# A nanobody against TusB, mutation by mutation

The target is sulfurtransferase complex subunit TusB from Candidatus Methylospira mobilis.

Target sequence: MSTLHLLSQPQALEACLSRAEEGDVVLILGAGALVCRHPEKCATRINLQWRVMRDALEMHGITEARLPHSLQCIDYAAFVDLAAAASRCLSWF

Starting nanobody (both chains numbered sequentially): QVQLVESGGGLVQAGGSLRLSCAASGFEVEDINTYWYRQAPGKEREWVAAISKGGSRKEYADSVKGRFTISRDNAKNTVYLQMNSLKPEDTAVYYCYVFIGEDYWGQGTQVTVSA

Predicted structure:
């Protein structure tokens, strides 16, 4: 079972990545979506499962179609499923 | 052309206040999300605050929440950052930022908070 990392601010990304291990899920939400404007680290950390809330992208005017394919856009129902499946959840802000 | 000009920075004692302005041209501030970022010496630029197009939503980094307030004056086409209870760690160059097909940054305004 893997850790679900919740990233809610862009400047918390490095701390999150320092703790994230192979197979972990990083879910981007809120102002964390600003990392998606320049998603280079998401594209290079292919050992992680990357997710971003659709409402966070919409809030910050980030076009889903321009994201790397490794960064999957999800809705609230999928978030609930991820949270239910995770062995633990860590928040990064 | 899109242009952002910050002003209002300066030297202030800890506990003091400053109000920064970001005067915009080439677009209407009510039509686009506007952001404040800052960069302290030796550090990466970090997000501070956001105001949504339309002005209905305001967001803040946890480090400034409760002390800083973002606001907007549509008639002056200007976005503001009211900074209260300033701390030495708030010392940085403050930039306003918008994305309109590409990144646009102002030249920045220096804020220095002395102990």
């Amino acid at each position: 079972m893997s850790t679900l990392h919740l990233l809610s601010q862009p400047q918390a990304l490095e701390a999150c990545l320092s703790r994230a291990e192979e197979g972990d899920v990083v879910l981007i939400l809120g102002a964390g979506a600003l990392v998606c404007r320049h998603p280079e680290k998401c594209a290079t950390r292919i050992n992680l499962q990357w997710r971003v809330m659709r409402d966070a992208l919409e809030m910050h005017g980030i076009t889903e179609a321009r994201l790397p394919h490794s960064l999957q856009c999800i809705d609230y129902a999928a978030f609930v499923d991820l949270a239910a499946a995770a062995s633990r959840c860590l928040s990064w802000f | 052309q899109v242009q952002l000009v910050e002003s209002g920075g300066g030297l202030v004692q800890a506990g003091g206040s400053l109000r920064l302005s970001c005067a915009a041209s080439g677009f209407e501030v009510e039509d686009i999300n506007t952001y404040w970022y800052r960069q302290a010496p030796g550090k990466e630029r970090e997000w501070v605050a956001a105001i949504s197009k339309g002005g209905s939503r305001k967001e803040y980094a946890d480090s400034v929440k409760g002390r800083f307030t973002i606001s907007r004056d549509n008639a002056k086409n200007t976005v503001y950052l009211q900074m209260n209870s300033l701390k030495p760690e708030d010392t940085a160059v403050y930039y306003c930022y918008v994305f309109i097909g590409e990144d646009y940054w102002g030249q920045g305004t220096q804020v220095t908070v002395s102990a």

All structures and binding effects here are computed estimates that only experiments could confirm.

## Tryptophan at 57, tyrosine at 99

Per the model, putting tryptophan in place of Arg57 and tyrosine in place of Phe99 probably lowers affinity sharply. In the starting nanobody, our first baseline, Arg57 in CDR2 rests against the target's Met59, and Phe99 in CDR3 against the target's Arg37. The variant cannot be placed reliably on TusB. Both replacements add bulk, so crowding is plausible, but the original residues stay without our knowing which mattered.

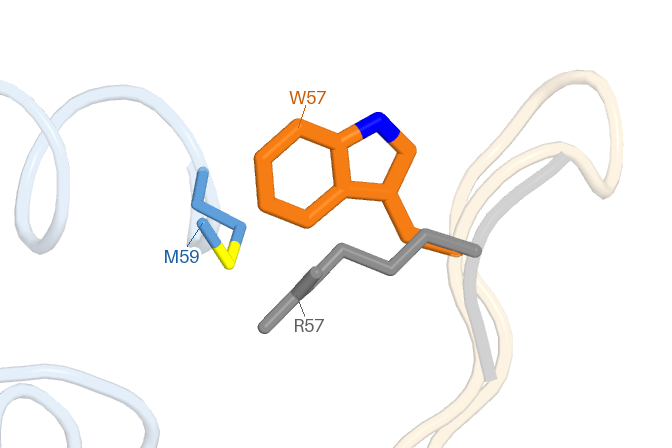
Tryptophan in place of Arg57 near target Met59, overlaid on the baseline pose, with the old side chain gray, the new one orange and target residues blue. Here and below, any dashes link polar atoms that lie close in one sampled model; a bond that most other predictions lack is treated as absent in the text.

## Serine at 33, asparagine at 97

With serine in place of Asn33 and asparagine in place of Tyr97, predicted engagement with the target intensifies. Both smaller residues preserve their predecessors' hydrogen bonds: Ser33 in CDR1 to the backbone of target Met59, and Asn97 in CDR3 to target Arg37.

Elsewhere, the nanobody's Tyr35 now packs against target Arg37, and its Ser52 and Glu59 against target Met59, while its Glu46 leaves target Gln11. Shorter polar side chains may let the surfaces settle together. Both mutations enter the baseline.

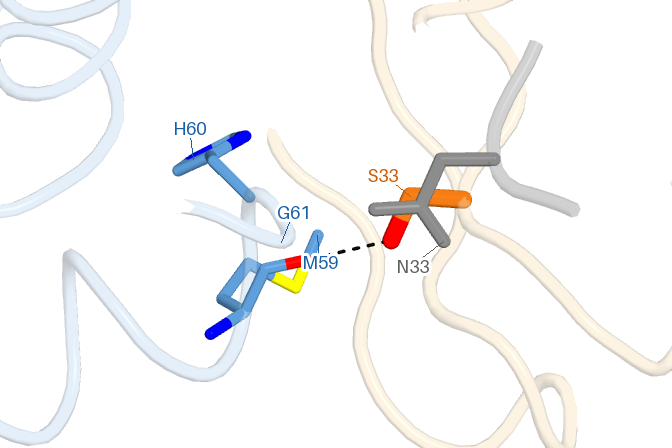
Serine in place of Asn33, with target Met59, His60 and Gly61.

## Glycine at 52, serine at 103

Glycine in place of Ser52, together with serine in place of Asp103, is predicted to enhance affinity. Gly52 in CDR2 gives up most of the contact with target Met59. In CDR3, Asp103 had a salt bridge to target Arg37 and a hydrogen bond to target His38, whereas Ser103 simply hydrogen-bonds to that arginine.

The nanobody's framework Tyr37 also gains a hydrogen bond to the arginine, as its Tyr35 stops packing there. Neutral polar partners may suit this site, though the contacts alone do not explain the gain. Both mutations join the baseline.

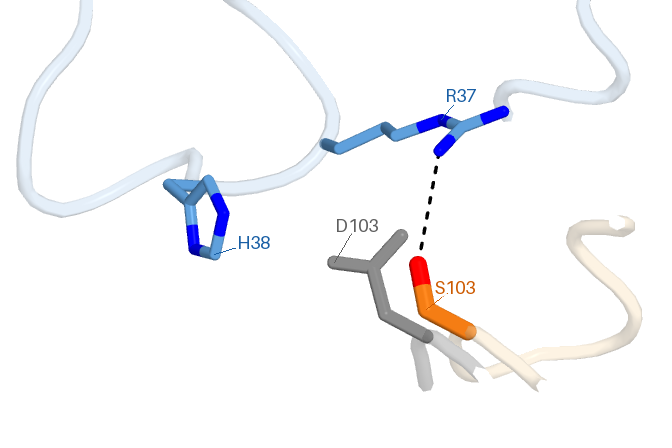
Serine in place of Asp103, with target Arg37 and His38.

## Threonine at 57, glutamate at 99

Binding is expected to go down steeply with threonine in place of Arg57 and glutamate in place of Phe99. In the current baseline, Arg57 forms a salt bridge with target Asp55. Threonine still touches target Met59 but has no charge for that bridge.

Glu99 keeps the packing on target Arg37 and adds a salt bridge, and the backbone of nanobody Tyr60 bonds to target Gln9. However, nanobody Ser103 loses its bond to the arginine. New contacts need not repay those they displace, and the baseline stands.

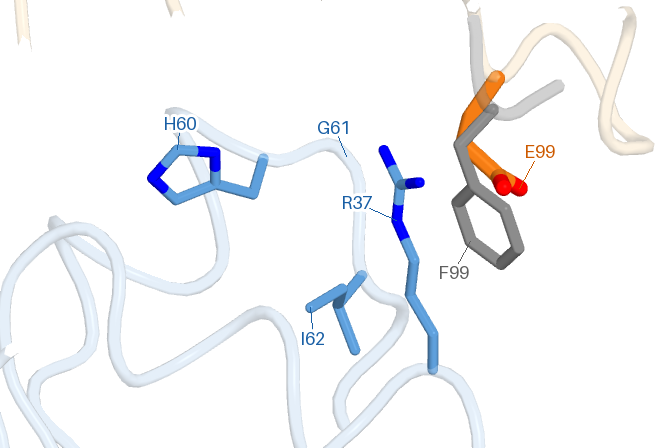
Glutamate in place of Phe99, with target Arg37, His60, Gly61 and Ile62.

## Glutamine at 33, lysine at 97

Glutamine in place of Ser33 and lysine in place of Asn97 bring a large predicted loss of affinity. No dependable pose emerges. Glutamine may be too long to copy serine's bond to the target's Met59 backbone, and lysine puts a positive charge where asparagine bonded to the positive target Arg37. Neither is kept.

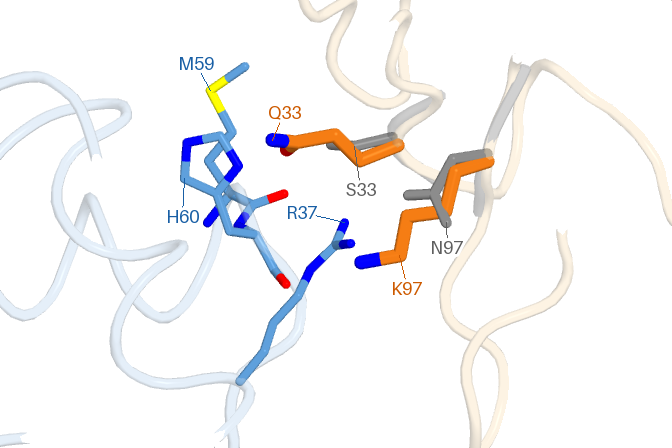
Glutamine in place of Ser33 and lysine in place of Asn97, overlaid on the baseline pose near target Arg37, Met59 and His60.

## Phenylalanine at 35, alanine at 103

The model suggests that phenylalanine in place of Tyr35, with alanine in place of Ser103, greatly lowers affinity. Tyr35 in CDR1 packs against target Leu34 and His60 and hydrogen-bonds to the histidine, while Ser103 bonds to target Arg37. Each mutation removes a hydroxyl, which may explain why the binding arrangement becomes uncertain. The baseline is unchanged.

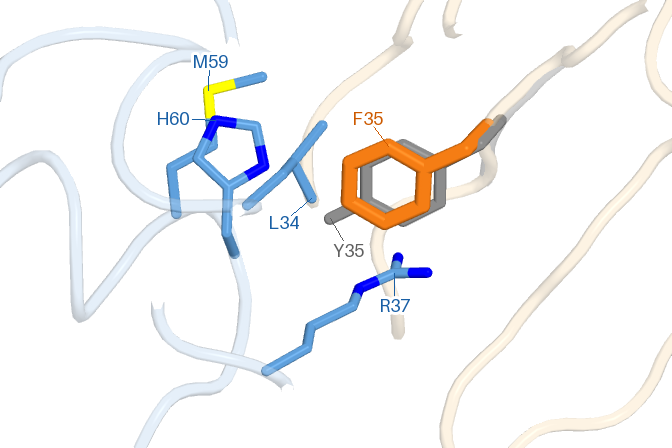
Phenylalanine in place of Tyr35, overlaid on the baseline pose near target Leu34, Arg37, Met59 and His60.

## Histidine at 57, glutamate at 99

With histidine in place of Arg57 and glutamate in place of Phe99, modelled engagement fades markedly. Shorter and mostly neutral, histidine touches target Met59 but drops the bridge to Asp55. Glu99 again pairs with target Arg37, and again nanobody Ser103 lets go.

The nanobody's Glu59 also stops packing on target Met59, and new contacts from its Tyr35 and Tyr60 apparently do not compensate. The baseline stays, and since both glutamate variants lack Arg57, glutamate's own effect remains unknown.

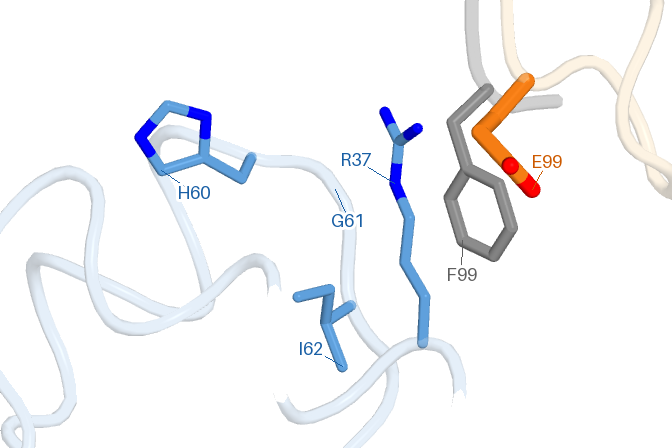
Glutamate in place of Phe99, with target Arg37, His60, Gly61 and Ile62.

## Leucine at 57, tyrosine at 99

Leucine in place of Arg57, paired with tyrosine in place of Phe99, ranks as affinity-reducing in the prediction. Leucine still packs against target Met59, and the new ring against target Arg37. The evident casualty is the salt bridge to target Asp55. Keeping an aromatic ring at 99 may be why the drop is milder than with glutamate, but the variant is still set aside.

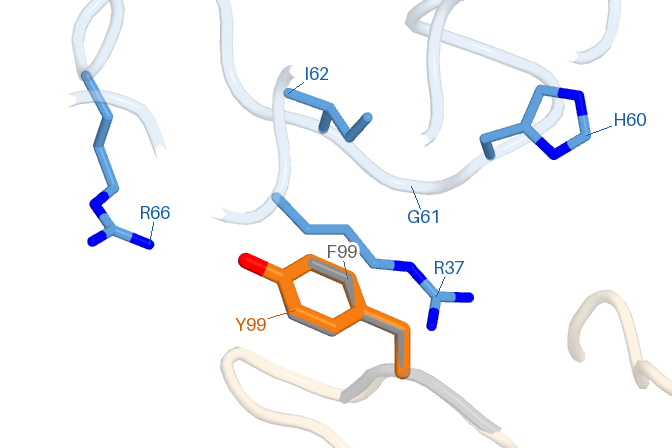
Tyrosine in place of Phe99, with target Arg37, His60, Gly61, Ile62 and Arg66.

## Serine at 59, tryptophan at 103

Predicted binding goes far down with serine in place of Glu59 and tryptophan in place of Ser103. Glu59 in CDR2 lies against target Gly30, Ala31 and Met59 and hydrogen-bonds to His60. Serine probably cannot reach as far, while tryptophan may crowd target Arg37. The model finds no convincing pose, and the baseline remains.

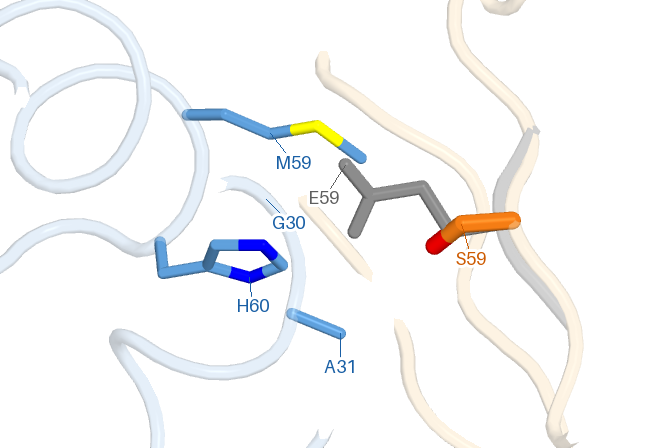
Serine in place of Glu59, overlaid on the baseline pose near target Gly30, Ala31, Met59 and His60.

## Phenylalanine at 33, leucine at 57

Phenylalanine in place of Ser33 and leucine in place of Arg57 give a large computed affinity loss. Neither side chain can supply the old polar link, to the target's Met59 backbone or Asp55 respectively, and the pose is unreliable. Leu57 allowed a pose earlier, so the bulky Phe33 is a suspect, though an unproven one. Both are discarded.

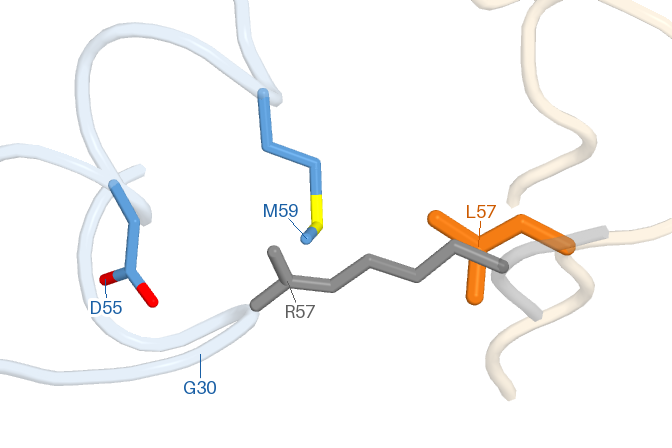
Leucine in place of Arg57, with target Gly30, Asp55 and Met59.

## Phenylalanine at 35, leucine at 99

Per the model, phenylalanine in place of Tyr35 and leucine in place of Phe99 probably weaken binding greatly. The first removes the hydroxyl that bonds to target His60, and the second removes the flat ring against target Arg37. With no trustworthy pose, these explanations remain inferences. The baseline holds.

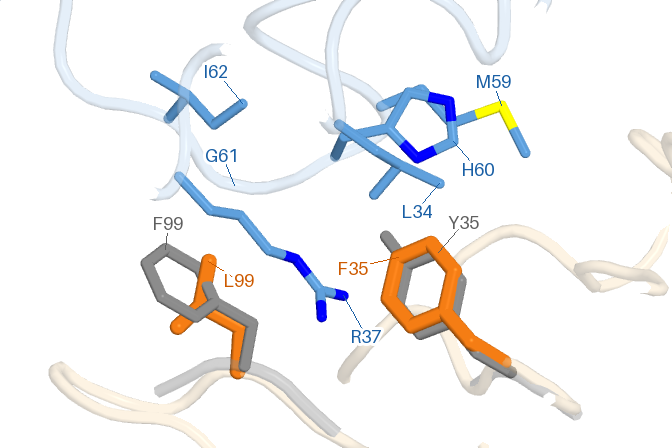
Phenylalanine in place of Tyr35 and leucine in place of Phe99, overlaid on the baseline pose near target Leu34, Arg37 and His60.

## Histidine at 50, tryptophan at 99

Engagement is predicted to fall away sharply with histidine in place of Ala50 and tryptophan in place of Phe99. Ala50 in CDR2 only grazes target Met59 and His60, but a light contact does not guarantee spare room. Histidine may crowd them, as tryptophan may crowd target Arg37. The variant has no clear pose and is dropped.

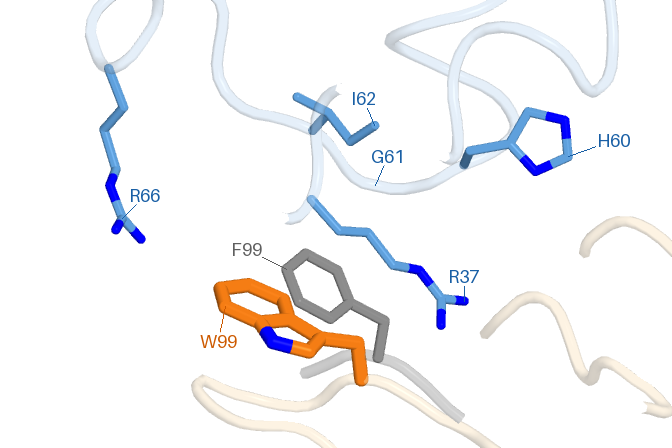
Tryptophan in place of Phe99, overlaid on the baseline pose near target Arg37, His60, Gly61, Ile62 and Arg66.

## Valine at 33, tyrosine at 57

The model classes valine in place of Ser33, with tyrosine in place of Arg57, as affinity-reducing. Valine loses the backbone hydrogen bond and only brushes target Met59. Tyrosine packs against target Met59 and His60 but forfeits the bridge to Asp55.

Nanobody Glu59 also loses its Met59 packing and His60 bond, while the backbone of nanobody Tyr60 gains a bond to target Gln9. Trading these polar links for ring packing seems a poor exchange, so the baseline stays.

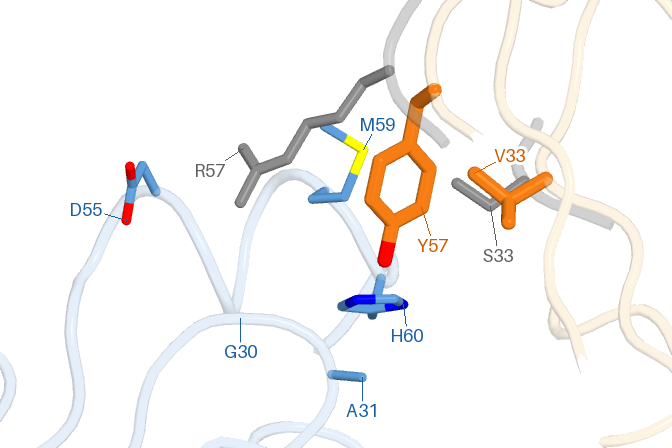
Tyrosine in place of Arg57 and valine in place of Ser33, with target Gly30, Ala31, Asp55, Met59 and His60.

## Valine at 99, asparagine at 103

Expected binding goes down heavily with valine in place of Phe99 and asparagine in place of Ser103. Both new residues hardly reach target Arg37, so the ring packing and serine's hydrogen bond disappear together. Nanobody Tyr35 now packs against and bonds to that arginine, apparently without making up the difference. Neither mutation is adopted.

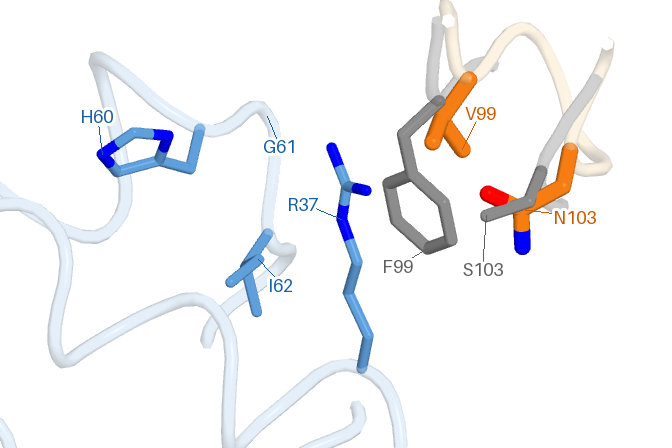
Valine in place of Phe99 and asparagine in place of Ser103, with target Arg37, His60, Gly61 and Ile62.

## Phenylalanine at 35, isoleucine at 99

Phenylalanine in place of Tyr35 and isoleucine in place of Phe99 yield a large predicted loss. Branched isoleucine is probably a poor substitute for a ring against target Arg37. Phe35 has now failed to give a credible pose with three different partners, which suggests that the hydroxyl's bond to target His60 matters. The baseline is retained.

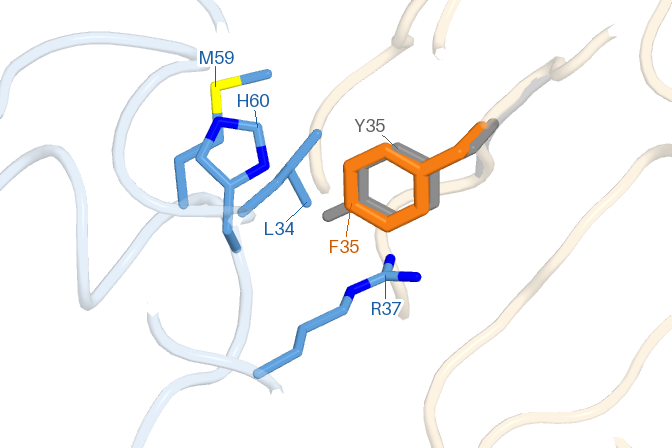
Phenylalanine in place of Tyr35, overlaid on the baseline pose near target Leu34, Arg37, Met59 and His60.

## Tyrosine at 97 and 99

According to the model, tyrosine in place of both Asn97 and Phe99 probably lowers affinity a great deal. Both positions normally contact target Arg37, but here the pose is unresolved. Each tyrosine has allowed a pose without the other, whereas the first variant also carried both and had none. The pair may crowd the arginine, and it is not kept.

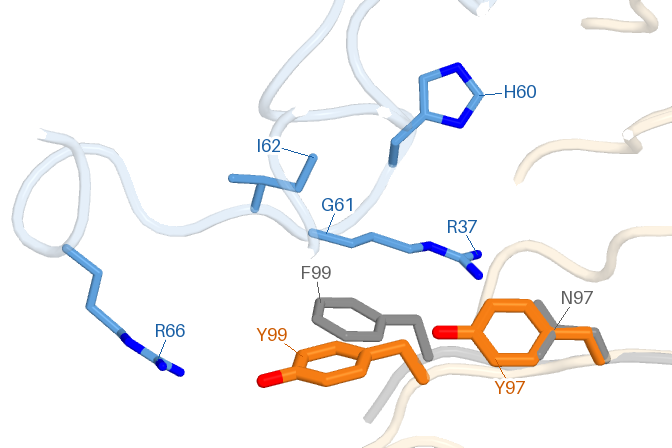
Tyrosine in place of both Asn97 and Phe99, overlaid on the baseline pose near target Arg37, His60, Gly61, Ile62 and Arg66.

## Aspartate at 59, asparagine at 103

With aspartate in place of Glu59 and asparagine in place of Ser103, computed engagement fades steeply. Aspartate keeps the charge but is one carbon shorter, perhaps too short to reach target His60. Asn103 previously failed to reproduce serine's bond to target Arg37. Either could account for the uncertain pose, and the baseline stands.

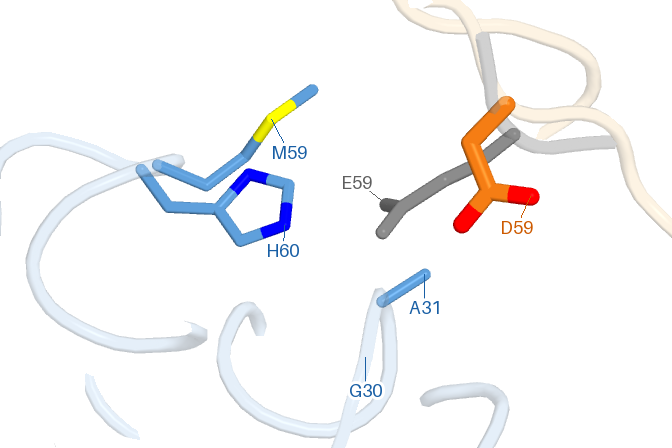
Aspartate in place of Glu59, with target Gly30, Ala31, Met59 and His60.

## Histidine at 35, phenylalanine at 59

Histidine in place of Tyr35, with phenylalanine in place of Glu59, is predicted to be strongly affinity-reducing. Both original residues hydrogen-bond to target His60. Histidine has less reach than tyrosine, and phenylalanine's ring offers no comparable bond. The model cannot settle on a pose, and neither mutation is carried forward.

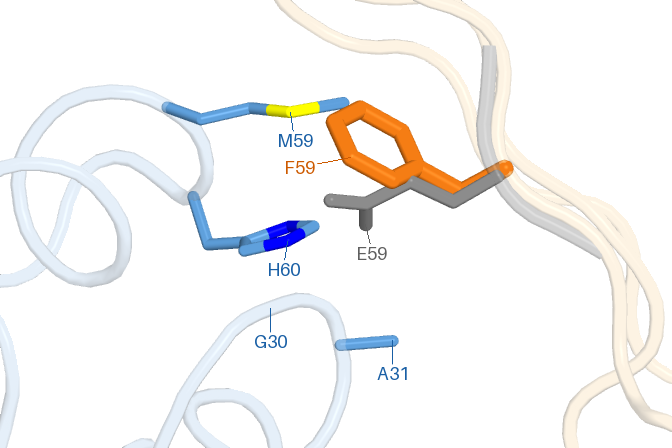
Phenylalanine in place of Glu59, overlaid on the baseline pose near target Gly30, Ala31, Met59 and His60.

## Serine at 35, threonine at 103

Modelled binding goes far down with serine in place of Tyr35 and threonine in place of Ser103. Both keep a hydroxyl, yet no reliable pose results. Serine lacks the ring that covers target Leu34 and carries the hydroxyl out to His60, and threonine's extra methyl may hinder bonding to target Arg37. The baseline stays.

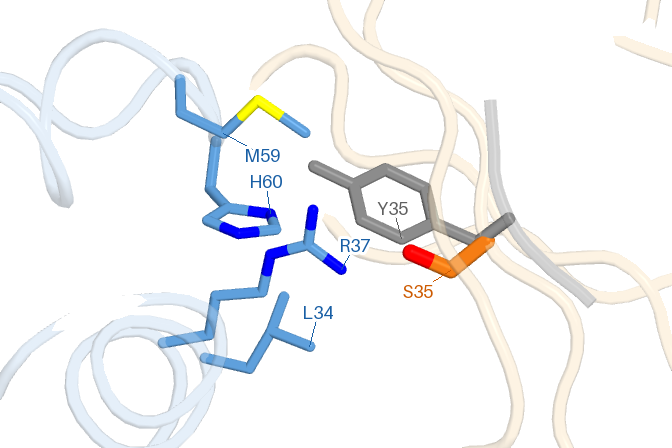
Serine in place of Tyr35, with target Leu34, Arg37, Met59 and His60.

## The resulting nanobody

The best design is the third variant, carrying Ser33, Gly52, Asn97 and Ser103. It is predicted to bind far better than the starting nanobody, with a confidently modelled interface.

Its sequence: QVQLVESGGGLVQAGGSLRLSCAASGFEVEDISTYWYRQAPGKEREWVAAIGKGGSRKEYADSVKGRFTISRDNAKNTVYLQMNSLKPEDTAVYYCNVFIGESYWGQGTQVTVSA

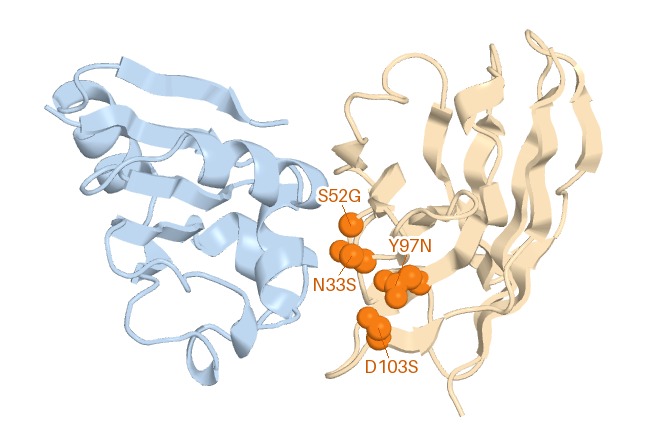
The whole complex, with the target pale blue, the nanobody pale orange and side chains that differ from the start as orange spheres.

## What TusB wants from a binder

Because mutations came in pairs, individual preferences are inferences. Around target Arg37, the predictions favor an aromatic ring at nanobody position 99 and neutral hydrogen-bonding partners: Tyr37, Asn97 and Ser103. For target His60, they favor the reach and polar tips of nanobody Tyr35 and Glu59. Near target Met59, they favor a small backbone-bonding serine at 33, little bulk at 50 and 52, and arginine at 57 to bridge to target Asp55.

The nanobody's Trp47 and Asp62, never mutated here, also carry the interface. Trp47 packs against target Gln9, Pro10, Gln11, Ala31 and Leu34, while Asp62 packs against Phe93, and they make backbone hydrogen bonds with Gln11 and Gln9 respectively.

The predictions argue against enlarging the small residues, shortening Glu59, replacing Tyr35 or Phe99, and giving up Arg57's salt bridge. They favor preserving these links with as little excess bulk as possible.